Tuning a minibinder against a DUF1993 protein

The surface this binder covers combines helices, a bit of strand and several loops, one rich in proline and positive charge. It belongs to a DUF1993 domain-containing protein from Pseudomonadota, and the binder is a helical miniprotein of 66 residues. Nothing here is measured: every structure and outcome is a computed prediction.

Target sequence: MTISYYAASVPVFKQALNALKDILKKAEAHATAKSIDADVFLKARLFPDMLNLTRQVQIAADFAKGVPARLANVEVPPYEDNEASFADLQARLDKTIAFIDGLKPEQFEGAAGREIVLRPGTPKEKRFTGEAYLLHYGVQHFFFHVTTAYDIFRHNGVEIGKGDYIGTY

Starting binder: QVTRADLLEAVRQAAKAYVESGGDPDLYRAFRRAVKRYYAYDGEEPFKGDDAELREWLAFFQRQAQ

Each candidate makes mutations in the parent, the best binder so far, and is compared with it.

1. Is D42E a gain-of-affinity mutation? Prediction: yes, affinity improves. In binder helix 2, Asp42 forms salt bridges with target Arg70 and Arg119, whereas the longer Glu42 simply rests against Arg119. Binder Arg4 leaves target Pro120, and binder Tyr39 and Tyr41 lose hydrogen bonds. In exchange, Gly43 and Glu44 in the binder's loop gain backbone hydrogen bonds to target Arg119 and Asp62, respectively. A better-seated loop may outweigh the losses. This candidate becomes the parent.

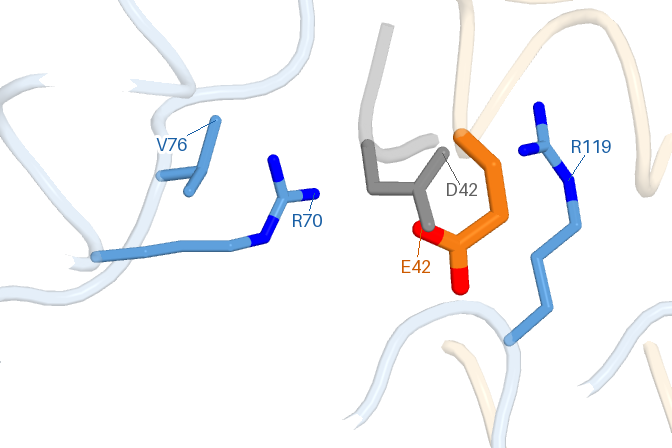
D42E beside target Arg70, Val76 and Arg119, with the old side chain gray, the new one orange and target residues blue. These views use one predicted model apiece and draw its polar contacts as dashes; some don't hold up in repeat predictions, and the text doesn't count them.

2. Is P46D affinity-enhancing, affinity-reducing or neutral? Prediction: strongly affinity-reducing. Pro46, in the binder's loop, lies against target Leu51 and Ile59, and with aspartate there the binder cannot be placed reliably. Proline's ring probably both stiffens the loop and suits this greasy patch. The parent stays.

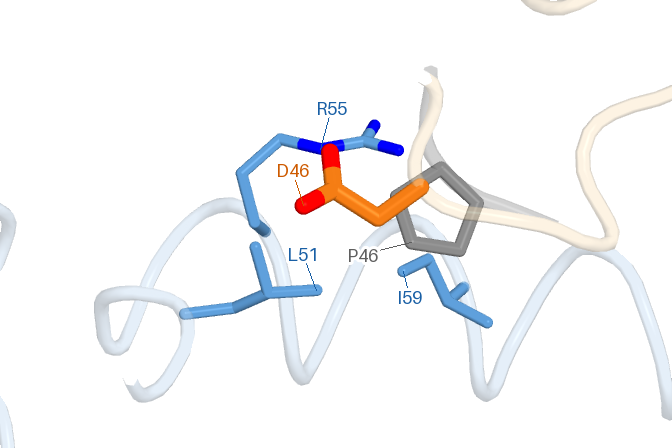
P46D near target Leu51, Arg55 and Ile59.

3. In which direction does P46W+E56V shift affinity? Prediction: downward; affinity likely drops steeply. Besides replacing the proline, this removes Glu56 of binder helix 3, which touches target Pro123 and pairs with Lys124. No dependable binding arrangement emerges, and the mutations' effects cannot be separated. Neither is kept.

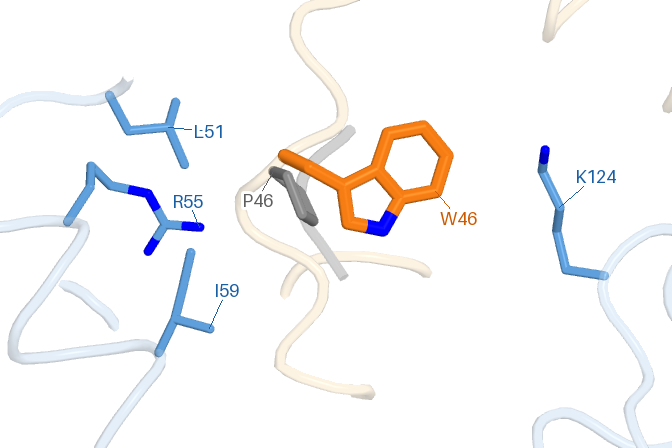
P46W, overlaid on the parent's pose, with target Leu51, Arg55, Ile59 and Lys124.

4. Does F60H favour binding or disfavour it? Prediction: it disfavours it. Phe60 in binder helix 3 covers target Gly121, Thr122 and Pro123. Histidine still meets Thr122 and Pro123 and hydrogen-bonds to the Gly121 backbone, but a broad nonpolar face seems to be worth more. Phe60 stays.

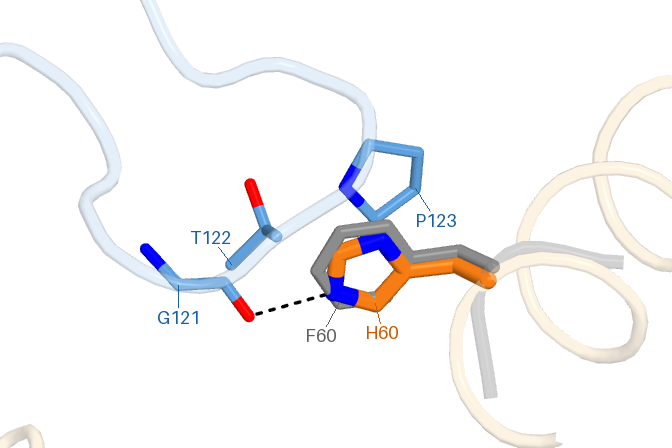
F60H beside target Gly121, Thr122 and Pro123.

5. Does E44W make this a better binder? Prediction: no, a far worse one. Binder Glu44 nestles against target Asp62 and Phe63, adding its backbone hydrogen bond to Asp62 and a salt bridge to Arg70. Tryptophan yields no trustworthy complex, plausibly because it cannot supply a negative charge at the same reach. The parent is unchanged.

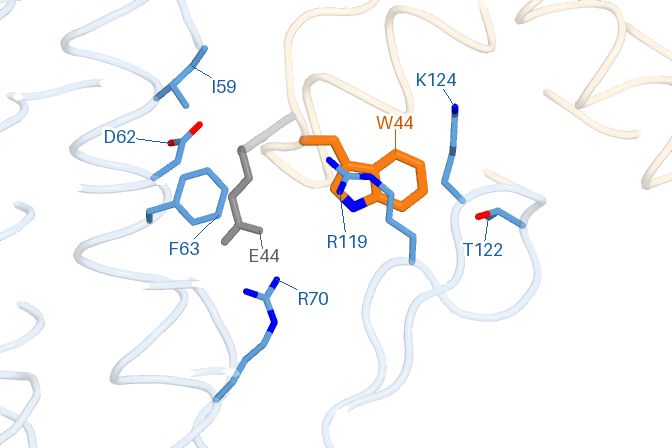
E44W, overlaid on the parent's pose, with target residues including Asp62, Phe63, Arg70 and Arg119.

6. Is W57I a gain-of-affinity mutation? Prediction: no, it greatly reduces affinity. Trp57 in binder helix 3 presses on target Thr122 and Pro123. Isoleucine leaves the binder's position uncertain, which suggests that hydrophobicity alone cannot replace the wide, flat ring. Trp57 remains.

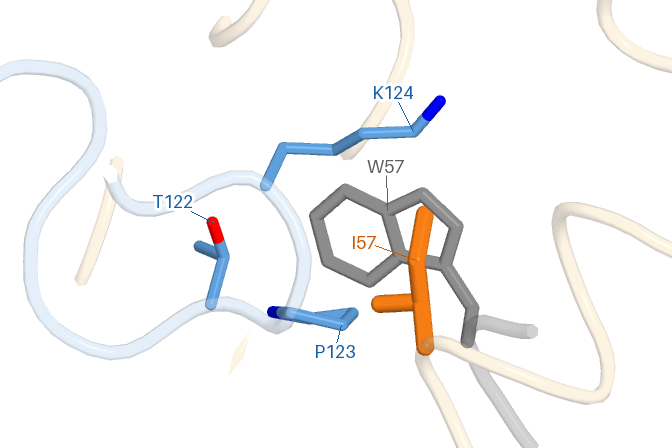
W57I near target Thr122, Pro123 and Lys124.

7. Does L8I+Y38W count as affinity-enhancing, affinity-reducing or neutral? Prediction: affinity-enhancing. Ile8 in binder helix 1 meets target Thr122, as leucine does. In helix 2, Tyr38 touches only that threonine, while Trp38 also reaches target Arg119 and Lys124. Binder Glu44 and Glu45 gain salt bridges to those residues, respectively, although binder Tyr39, Glu42 and Gly43 lose contacts. This comparison cannot divide the credit, and both mutations enter the new parent.

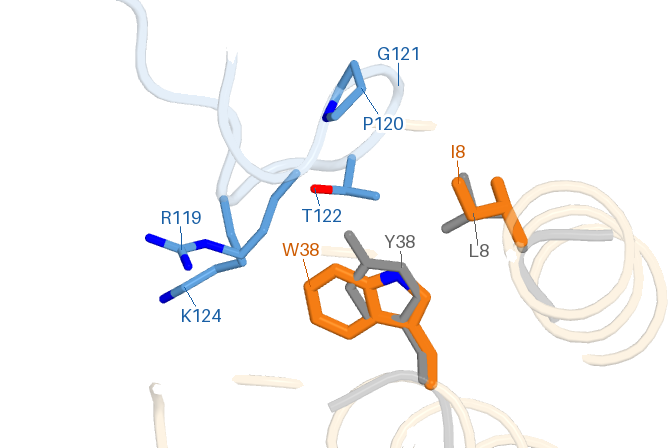
L8I+Y38W along target Arg119, Pro120, Gly121, Thr122 and Lys124.

8. Which way does R4E move affinity? Prediction: sharply downward. Arg4 in binder helix 1 has no stable target contact in this parent, and Glu4 only grazes target Arg119. Binder Glu42 gains a salt bridge to that arginine, but binder Tyr41 leaves target Pro78 and Glu44 loses its backbone bond to target Asp62. The charge reversal may shift the binder's seating, though local contacts hardly explain so large a drop. Arg4 is retained.

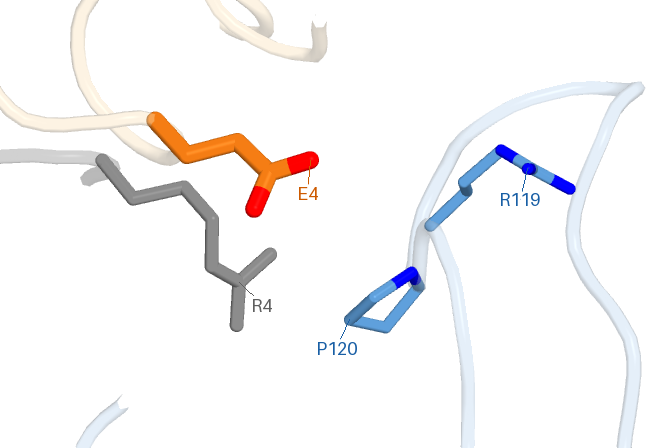
R4E near target Arg119 and Pro120.

9. Does E44Y favour or disfavour binding? Prediction: it strongly disfavours it. Binder Glu44 now forms salt bridges with target Arg70 and Arg119, and the tyrosine candidate finds no convincing placement. As with tryptophan, a bulky neutral ring seems a poor substitute for that carboxylate. The parent holds.

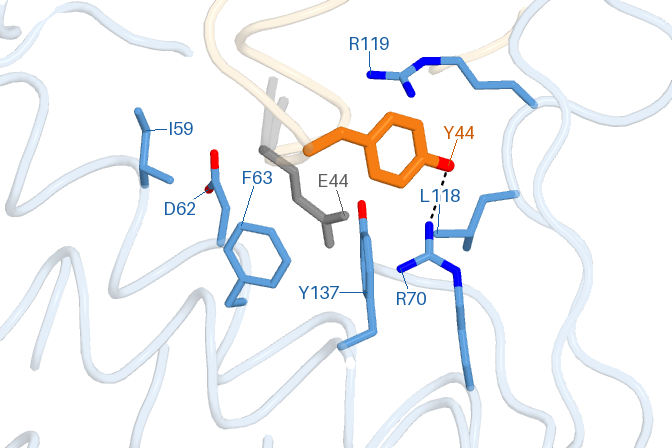
E44Y among target Asp62, Phe63, Arg70, Arg119 and Tyr137.

10. Does W38Y make the parent a better binder? Prediction: yes, it does. Tyr38 keeps contact with target Arg119 and Thr122 but gives up Lys124. Binder Glu44 and Glu45 lose some salt bridges, while binder Tyr39 and Glu42 settle against target Arg119 and Gly43 regains its backbone bond there. The smaller ring may let these neighbours close in. This new parent differs from candidate 1 only by L8I, so that mutation is beneficial by itself, for reasons its unchanged contact does not reveal.

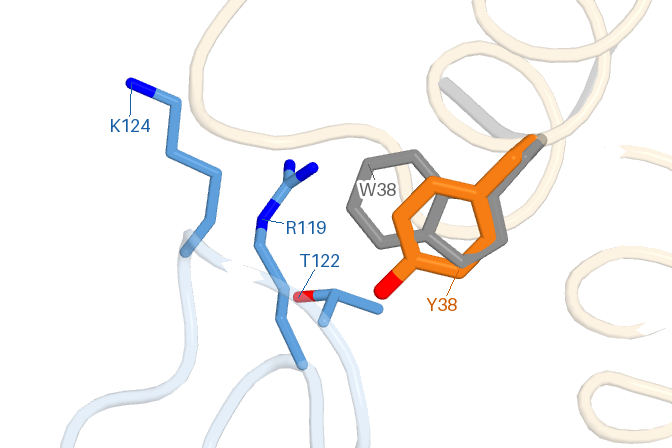
W38Y beside target Arg119, Thr122 and Lys124.

11. Is E44D a gain-of-affinity mutation? Prediction: no, affinity falls a long way. Binder Asp44 still touches target Phe63, but trades Asp62 and Arg70 for Arg119 and Tyr137. Binder Glu42 picks up target Arg70, and Gly43 loses its backbone bond to target Arg119. With charge unchanged, glutamate's extra length appears to matter. Glu44 stays.

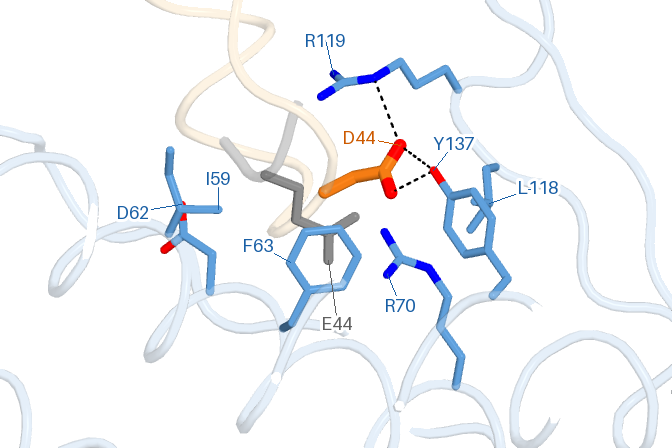
E44D among target Asp62, Phe63, Arg70, Arg119 and Tyr137.

12. Is F60V affinity-enhancing, affinity-reducing or neutral? Prediction: affinity-reducing. Where binder Phe60 spans target Gly121 through Pro123, valine reaches only Pro123, and binder Ile8 also slips off target Thr122. Taken with histidine, this suggests the position needs both size and nonpolar character. The mutation is dropped.

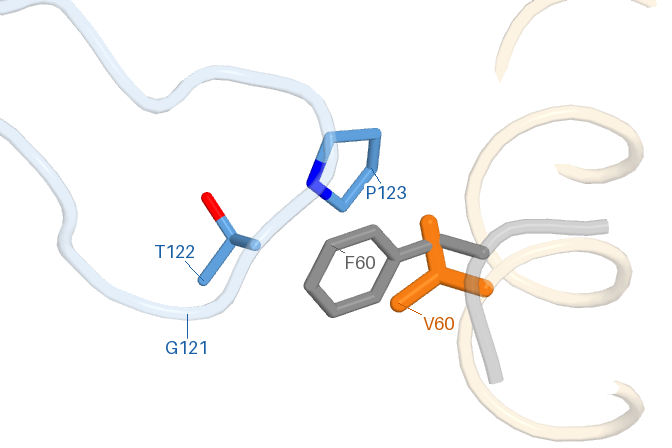
F60V beside target Gly121, Thr122 and Pro123.

13. In which direction does P46V+W57S shift affinity? Prediction: far downward. In the parent, Pro46 touches target Leu51 and Trp57 covers target Thr122 and Pro123. The candidate has no well-defined bound position. Losing tryptophan could be enough, given W57I, but valine's share is unknown. Neither mutation is carried forward.

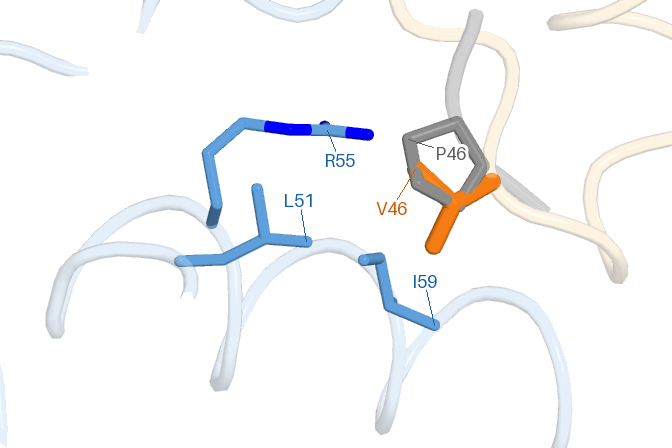
P46V near target Leu51, Arg55 and Ile59.

14. Does Y41F favour binding or disfavour it? Prediction: neither, it seems. Tyr41 in binder helix 2 leans on target Pro78, which phenylalanine only brushes. The tyrosine's hydrogen bond to target Glu75 is already absent in the parent, which may be why its hydroxyl is dispensable. The parent keeps Tyr41.

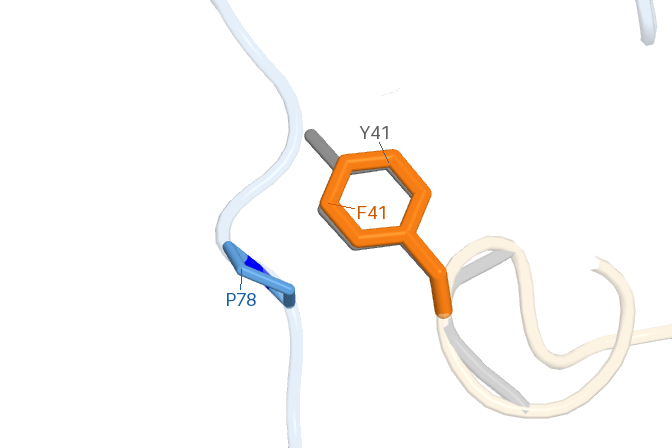
Y41F beside target Pro78.

15. Does E42D+P46N make a better binder? Prediction: no, a much worse one. Binder Asp42 regains a salt bridge with target Arg119, and Asn46 still meets target Leu51. However, binder Gly43 and Glu45 lose backbone hydrogen bonds to target Arg119, as does Glu44 to target Asp62. Either mutation could unsettle the loop, and both are discarded.

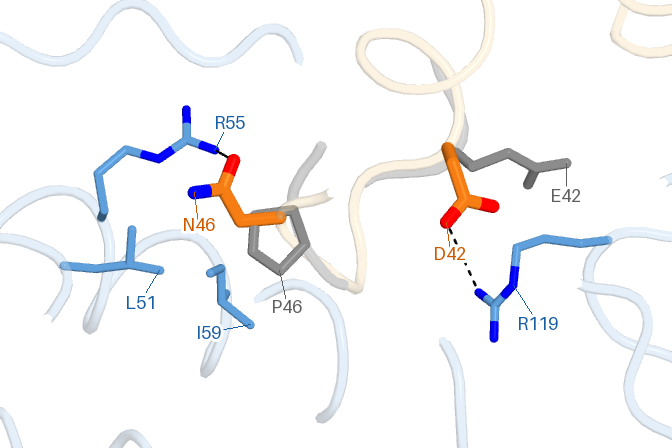
E42D+P46N with target Leu51, Arg55, Ile59 and Arg119.

16. Is Y39R a gain-of-affinity mutation? Prediction: no, it reduces affinity severely. Tyr39 in binder helix 2 lies against target Arg119 and Lys124. Arginine gives no credible complex, perhaps because it brings positive charge to an already positive patch. Tyr39 stays.

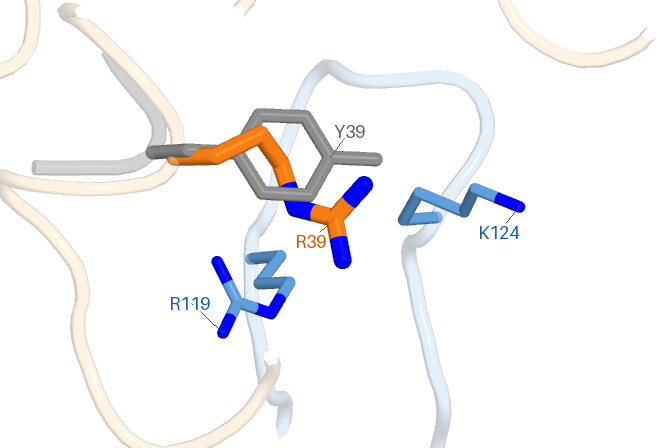
Y39R near target Arg119 and Lys124.

The best design overall is candidate 10, which carries L8I+D42E and is predicted to bind far better than the start.

Final binder: QVTRADLIEAVRQAAKAYVESGGDPDLYRAFRRAVKRYYAYEGEEPFKGDDAELREWLAFFQRQAQ

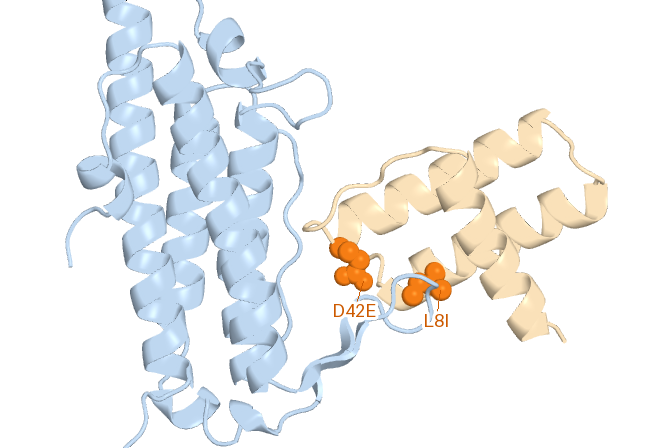
The final complex, with the target pale blue, the binder pale orange and the L8I+D42E side chains as orange spheres.

The predictions favour a binder that surrounds the target's Arg119 to Lys124 loop with aromatic and nonpolar side chains. That means binder Trp57 and Phe60, tyrosine at 39, tyrosine over tryptophan at 38, and isoleucine over leucine at 8. Binder Glu53 and Glu56 pair with target Lys124, though neither is tested alone.

They also favour a binder loop anchored by backbone hydrogen bonds to target Arg119 and Asp62. Binder Glu42 leads into it, Glu44 reaches target Arg70, and Pro46 sits on target Leu51. The changes to avoid in the binder are shortening Glu44 or making it aromatic, replacing Pro46, shrinking the rings at 57 and 60, placing arginine at 39 and reversing the charge at 4. Extra salt bridges alone are a poor guide to predicted affinity on this surface.